Biochemist: The target is membrane integrity-associated transporter subunit PqiC from a Nitrospirota bacterium.

Target sequence: MRSCIILCLLFMSSCSMPETKIYSLYVPAESGSAQSGKQGMVTLRVQSPRYLAQPYIAHRLSPYQLEISGYAKWESPPADMVRDIFQDALAARFQQVRVSHAAAAGSVALTVNLKRFERVDESYGELELDAEISAADGKNIRRMTVRRKVQLETKDYAGLAKALSSALSEAVREVIAATGSGVE

Starting minibinder sequence: QYYYPLPYLQDPNAIRRSLRYYLRYYGPQLLDEDGEIDENSEEFQRLFRQYKQYFRQLYEQYKRQQQQ

Predicted structure:
């Protein structure tokens, strides 16, 4: 009975309206360190502008104009997808990963501020995020910005999803490396 | 219509993420006070097994279409 509910909900979504195209990101899990290489606890928080907390596919037409797709959406809001991808990547490097609005005492704290996650003109996907990393003792704070502008292989939303997945993979790798260095 | 790259359909971590997204939208009763899902719960694990079977069926369907 409960098993059929999940399956039924998926089918009902596809039958009810003119079809909305839903796009996903694919960022494969980083190869994890051996268990002996994992250390400590990290607390993860992801922040974003309001429009990135919605499943909107955004298209930057100019510095002053952001267009939202009327027929395509992300599988989940970019802020949620980014948070989950960071969470999974951190789990490969840390003994414990906690998603929280406040850092636990004795944990490294990683705050990610997702700033851009969009198509730019007809040719690029752009990802921009800031990361703030607080050491477990609370005395060292590191800040970094990762910005990637990736040319679309195909000028469509599938090409955008691929470009943003690639950009996010690189950003996650850089931020995770910096976060692991901060556990000293 | 959902677009899933072929490697996504075979990656358990990606499938797990997709289930989290689905439950946040369609299963808010499974969320705790912080909006998080207990992924170690028996209920989540059961749903995850079913969701993996669903994705396996999609993968096999895609493969059959490519062979034609």
């Amino acid at each position: 009975m409960r098993s059929c509910i999940i399956l039924c909900l998926l089918f009902m979504s596809s039958c009810s309206m003119p079809e909305t195209k839903i796009y996903s990101l694919y960022v494969p899990a980083e190869s994890g360190s051996a268990q002996s290489g994992k250390q400590g606890m990290v607390t993860l928080r992801v922040q974003s502008p309001r429009y990135l907390a919605q499943p909107y596919i955004a298209h930057r037409l100019s510095p002053y104009q952001l267009e939202i797709s009327g027929y395509a959406k992300w599988e989940s809001p970019p802020a949620d997808m980014v948070r989950d991808i960071f969470q999974d990547a951190l789990a490969a490097r840390f003994q414990q990963v906690r998603v929280s609005h406040a850092a636990a005492a004795g944990s490294v704290a990683l705050t990610v501020n997702l700033k851009r996650f969009e198509r730019v003109d007809e040719s690029y996907g752009e990802l921009e995020l800031d990361a703030e990393i607080s050491a477990a003792d609370g005395k060292n704070i590191r800040r970094m910005t990762v910005r990637r502008k990736v040319q679309l292989e195909t000028k469509d939303y599938a090409g955008l999803a691929k470009a943003l997945s690639s950009a996010l993979s690189e950003a996650v790798r850089e931020v995770i490396a910096a976060t692991g260095s901060g556990v000293e | 219509q959902y677009y899933y790259p072929l490697p996504y359909l075979q990656d358990p971590n990606a499938i797990r993420r997709s289930l989290r997204y689905y439950l946040r939208y369609y299963g808010p009763q499974l969320l705790d006070e912080d909006g998080e899902i207990d992924e170690n719960s028996e209920e989540f694990q059961r749903l995850f097994r079913q969701y993996k079977q669903y994705f396996r069926q999609l993968y096999e369907q895609y493969k059959r279409q490519q062979q034609q």

Structural biologist: The structures and binding outcomes here are all computer predictions, not measurements.

Biochemist: What does Y21K/L23Y do to the starting binder?

Structural biologist: The pair is computed to be unfavorable, so the start remains the working design. Binder Y21, in helix 2, rests against target E75, S76, M81 and D84, while binder L23 has no lasting contact. The variant cannot be placed reliably, so its contacts are unknown. Lysine might suit the nearby acids but probably cannot replace a broad aromatic ring, though either swap could be responsible.

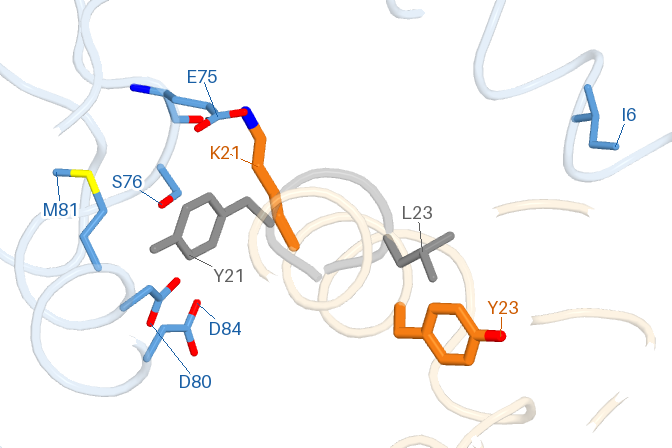
The Y21K/L23Y swaps, with old side chains gray, new ones orange and target residues blue, including E75, S76, M81 and D84. These views use one predicted model apiece and draw its polar contacts as dashes; the discussion ignores those that don't recur across predictions.

Biochemist: How does R56Q, in helix 3, fare?

Structural biologist: It is computed to be about neutral and is not kept. Neither arginine nor glutamine holds a contact with the target here, which fits the lack of change.

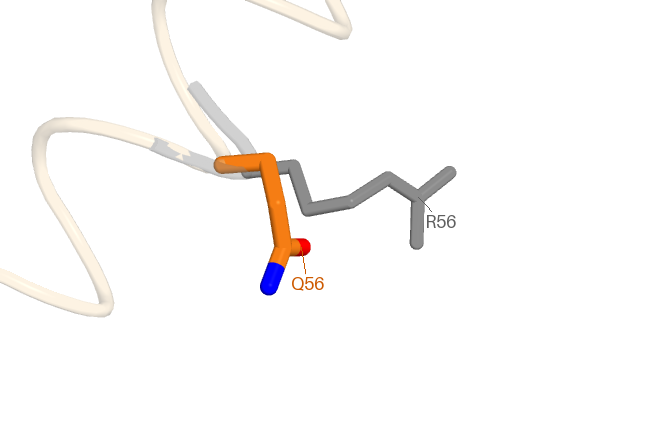
The binder's R56Q swap, with no target residue near enough to draw.

Biochemist: What about Q1F/Y8Q?

Structural biologist: This trial is computed to be unfavorable, and both swaps are dropped. Binder Q1 makes backbone hydrogen bonds with target E19, T20 and I22. Binder Y8, in helix 1, lies against target Y26 and hydrogen-bonds to target E75. No dependable arrangement emerges for the variant. Losing the ring at position 8 is a plausible cost, but I cannot separate the two effects.

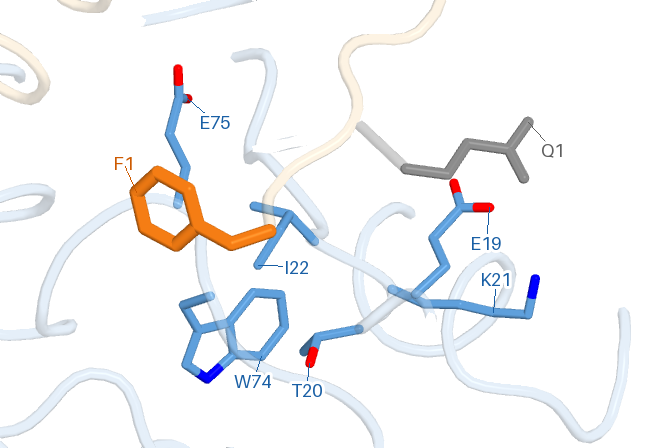
The Q1F swap, shown with target residues including E19, T20, K21 and I22.

Biochemist: And R17H, in helix 2?

Structural biologist: Histidine is computed to be unfavorable, so arginine stays. Binder R17 forms a salt bridge with target D88, hydrogen-bonds to the backbone of target V27, and lies along target D84 and I85. The variant's placement is uncertain, but histidine is shorter and mostly uncharged, so it probably cannot do all three jobs.

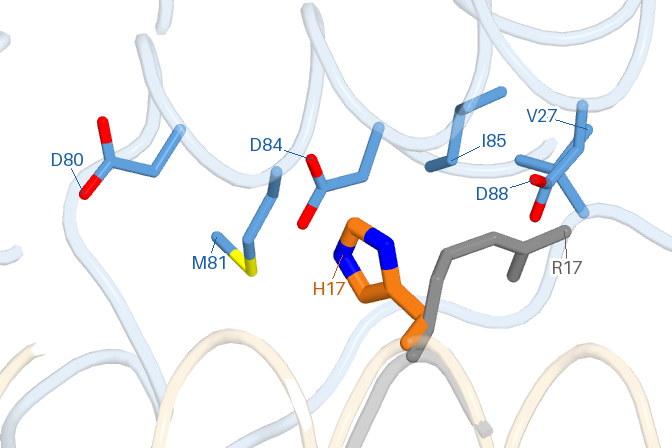
The R17H swap amid target residues including V27, D84, I85 and D88.

Biochemist: What comes of Y8R/Q50H?

Structural biologist: Together they are computed to be unfavorable and are set aside. Binder Q50, in helix 3, has no regular partner on the target, so suspicion falls on losing binder Y8. Arginine could in principle pair with target E75, yet may fit target Y26 less well than tyrosine. That remains an inference, with two swaps and no trustworthy model of the new complex.

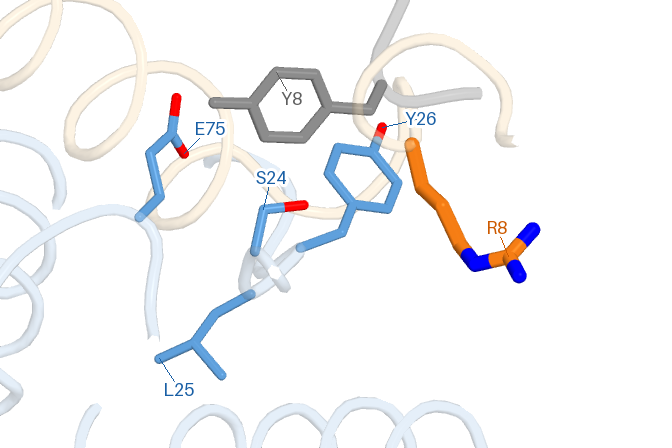
The Y8R swap with target S24, L25, Y26 and E75.

Biochemist: What happens with Q1K alone?

Structural biologist: It is computed to be favorable and enters the working design. Binder Q1's backbone hydrogen bonds to target E19, T20 and I22 give way to a glancing contact between binder K1 and target K21. Those contacts do not explain the gain.

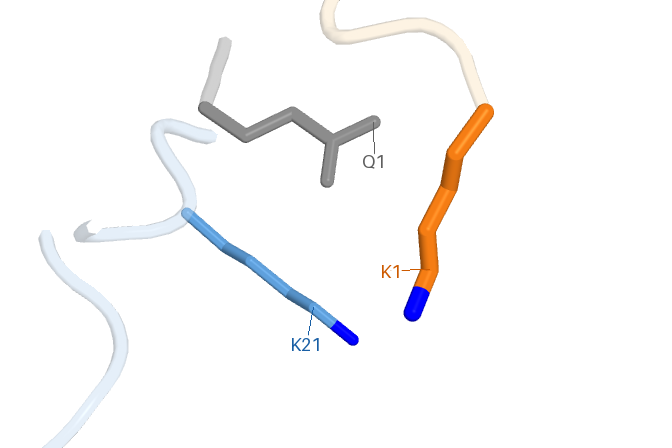
The Q1K swap beside target K21.

Biochemist: How about Y4F, in the binder's opening loop?

Structural biologist: That swap is computed to be unfavorable, and tyrosine is retained. Binder Y4 sits against target S24 and E75 and hydrogen-bonds to the latter. Phenylalanine lacks only the hydroxyl, which suggests that this bond matters, although the variant's position is too uncertain to show its contacts.

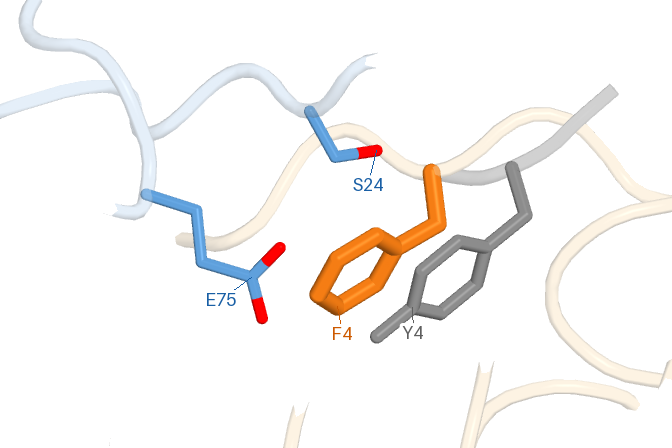
The Y4F swap with target S24 and E75.

Biochemist: What is the result for Y25R/K52L?

Structural biologist: The combination is computed to be favorable, and both swaps carry forward. Neither binder position, 25 in helix 2 or 52 in helix 3, steadily touches the target before or after. Elsewhere, binder P5 gains contact with target Y26, while binder R20 stops packing against target D84. The benefit may be indirect, and neither swap can be credited alone.

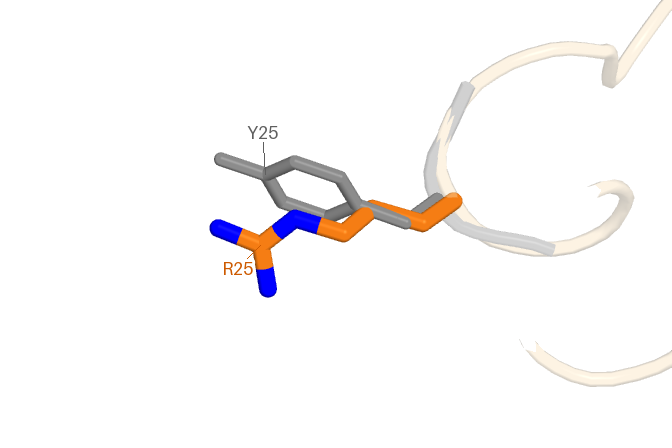
The binder's Y25R swap, with no target residue within drawing range.

Biochemist: Where does Y8I/Y21S lead?

Structural biologist: It is computed to be strongly unfavorable, leaving the working design unchanged. Binder Y8 now covers target S24, L25 and Y26 and bonds to target E75, while binder Y21 covers target E75, S76, M81 and D84. The variant has no convincing bound arrangement. Branched isoleucine and small serine probably leave both surfaces poorly covered, though their shares of the loss are unknown.

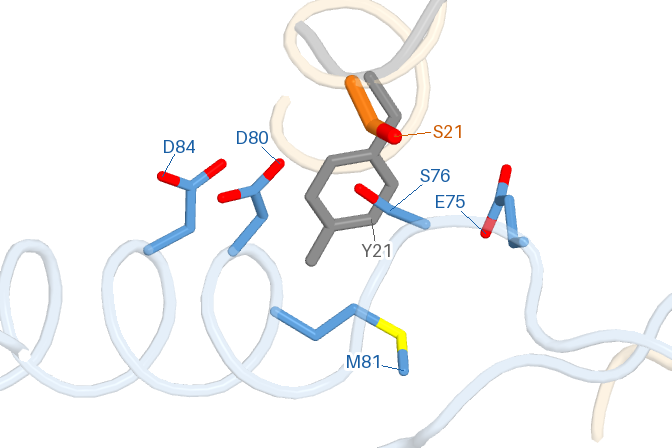
The Y21S swap with target E75, S76, D80, M81 and D84.

Biochemist: What does R24Q do in helix 2?

Structural biologist: Glutamine there is computed to be strongly unfavorable and is discarded. Binder R24 forms a salt bridge with target D84, despite sitting near the positive target R83, whereas Q24 keeps no steady contact. Binder R17 also loses its hold on target V27 and I85, and binder Y4 its packing against target E75. New hydrogen bonds appear, from binder Y3's backbone to target S24 and from binder Y21 to target D84, but evidently do not compensate. The salt bridge seems to outweigh the nearby repulsion.

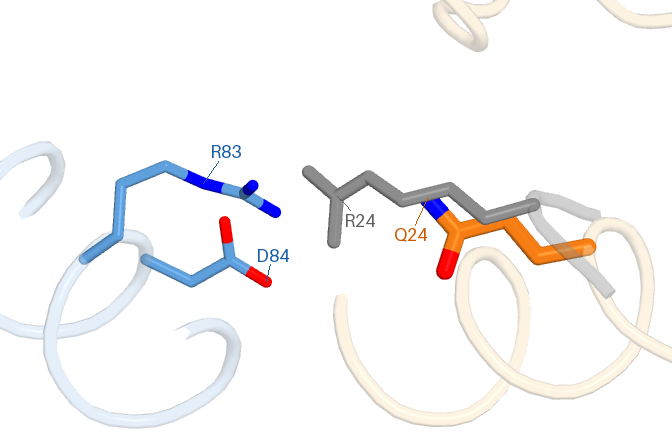
The R24Q swap beside target R83 and D84.

Biochemist: And S18H/Q57R?

Structural biologist: This pair is computed to be highly unfavorable, so neither is adopted. Binder S18, in helix 2, hydrogen-bonds to target E75, while binder Q57, in helix 3, has no persistent contact. The new contacts cannot be read with confidence. A bulky histidine may not fit where serine does, but this trial does not isolate it.

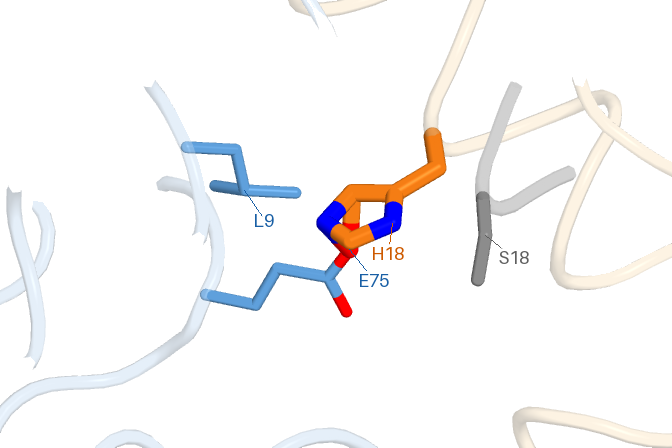
The S18H swap with target L9 and E75.

Biochemist: How does P7E/S18A turn out?

Structural biologist: It too is computed to be strongly unfavorable and is left behind. Binder P7, in helix 1, leans on target Y26, and binder S18 supplies a hydroxyl to target E75. The variant's binding geometry is unresolved. Alanine cannot make that side-chain hydrogen bond, and glutamate replaces a compact ring with a flexible acid, so either or both could hurt.

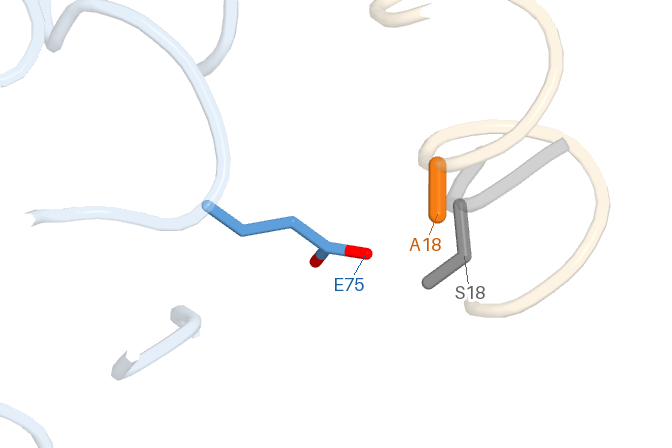
The S18A swap beside target E75.

Biochemist: What about E36L, in a binder loop?

Structural biologist: Leucine is computed to be favorable and joins the working design. Binder E36 only grazes target Q87 and V99, whereas L36 settles against V99. A nonpolar side chain probably suits that valine better than a carboxylate does.

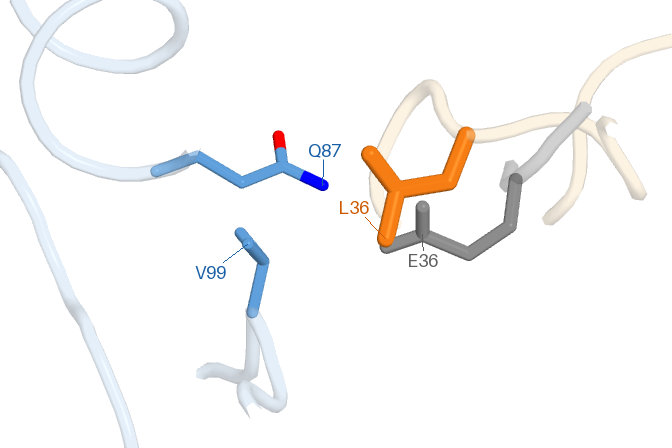
The E36L swap with target Q87 and V99.

Biochemist: What does Y4F do in this newer background?

Structural biologist: Again it is computed to be unfavorable, so binder Y4 stays. This time the contacts are readable: F4 still touches target S24, but loses both the packing and the hydrogen bond with target E75. Binder P5 also loses contact with target Y26. That strengthens the case that the hydroxyl helps seat this loop.

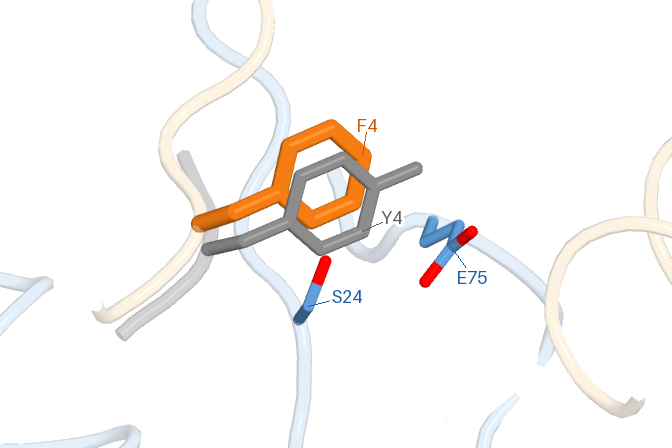
The Y4F swap, drawn alongside target S24 and E75.

Biochemist: And S18K by itself?

Structural biologist: The swap is computed to be strongly unfavorable, and serine remains. Lysine might seem a natural partner for target E75, to which binder S18 hydrogen-bonds, but no reliable complex emerges. Taken with the histidine and alanine trials, this suggests that the site needs both small size and a hydroxyl, although only lysine is tested alone.

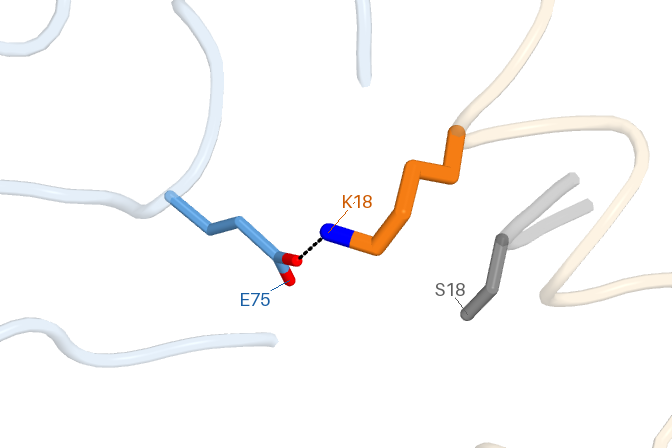
The S18K swap next to target E75.

Biochemist: How does R20K/R56Q compare with the working design?

Structural biologist: It is computed to be favorable, and both swaps are kept. Binder R20, in helix 2, forms salt bridges with target D84 and D88. K20 keeps the first and trades the second for a hydrogen bond to target Q87. Binder position 56 still has no steady contact, and R56Q alone is about neutral in the starting background, so R20K is the likelier cause.

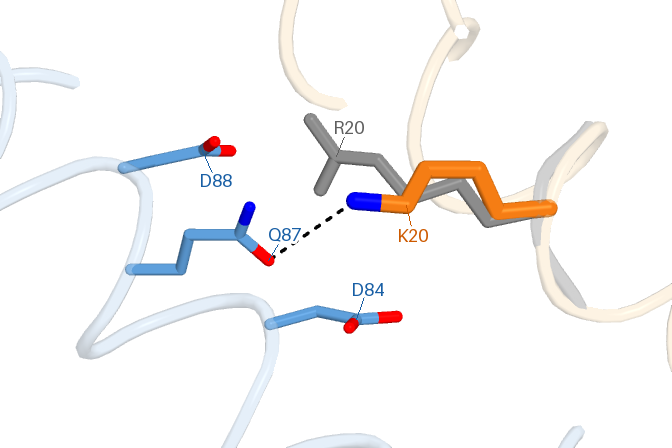
The R20K swap with target D84, Q87 and D88.

Biochemist: Which design comes out best overall?

Structural biologist: The one carrying Q1K/R20K/Y25R/E36L/K52L/R56Q. Its predicted binding is far more favorable than the start's, and its interface is modelled with confidence.

Final sequence: KYYYPLPYLQDPNAIRRSLKYYLRRYGPQLLDEDGLIDENSEEFQRLFRQYLQYFQQLYEQYKRQQQQ

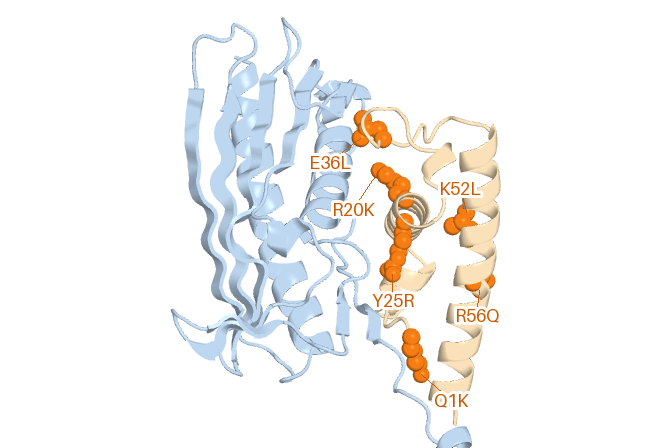
The whole final complex, with the target pale blue, the binder pale orange and side chains that differ from the start as orange spheres.

Biochemist: So what does this target want from a binder?

Structural biologist: The predictions favor an opening segment whose backbone pairs with target T20 and I22, as binder K1 and Y3 do between them in the final model. Binder P5, P7, Y8, D11 and A14 then gather around target Y26. At target E75, they favor uncharged hydroxyl donors: tyrosines at binder positions 4 and 8, and a small serine at 18. Binder Y21 adds an aromatic face against target M81 and its neighbors.

Target D84 and D88 call for positive side chains on helix 2, with arginine at binder positions 17 and 24 and apparently lysine at 20. Target V99 is better served by a nonpolar partner, leucine at binder position 36.

The predictions argue against removing binder Y4's hydroxyl, putting a long side chain at 18, or giving up the charge and reach of binder R17 or R24. Replacing the rings of binder Y8 and Y21 also looks costly, though that evidence comes only from paired swaps.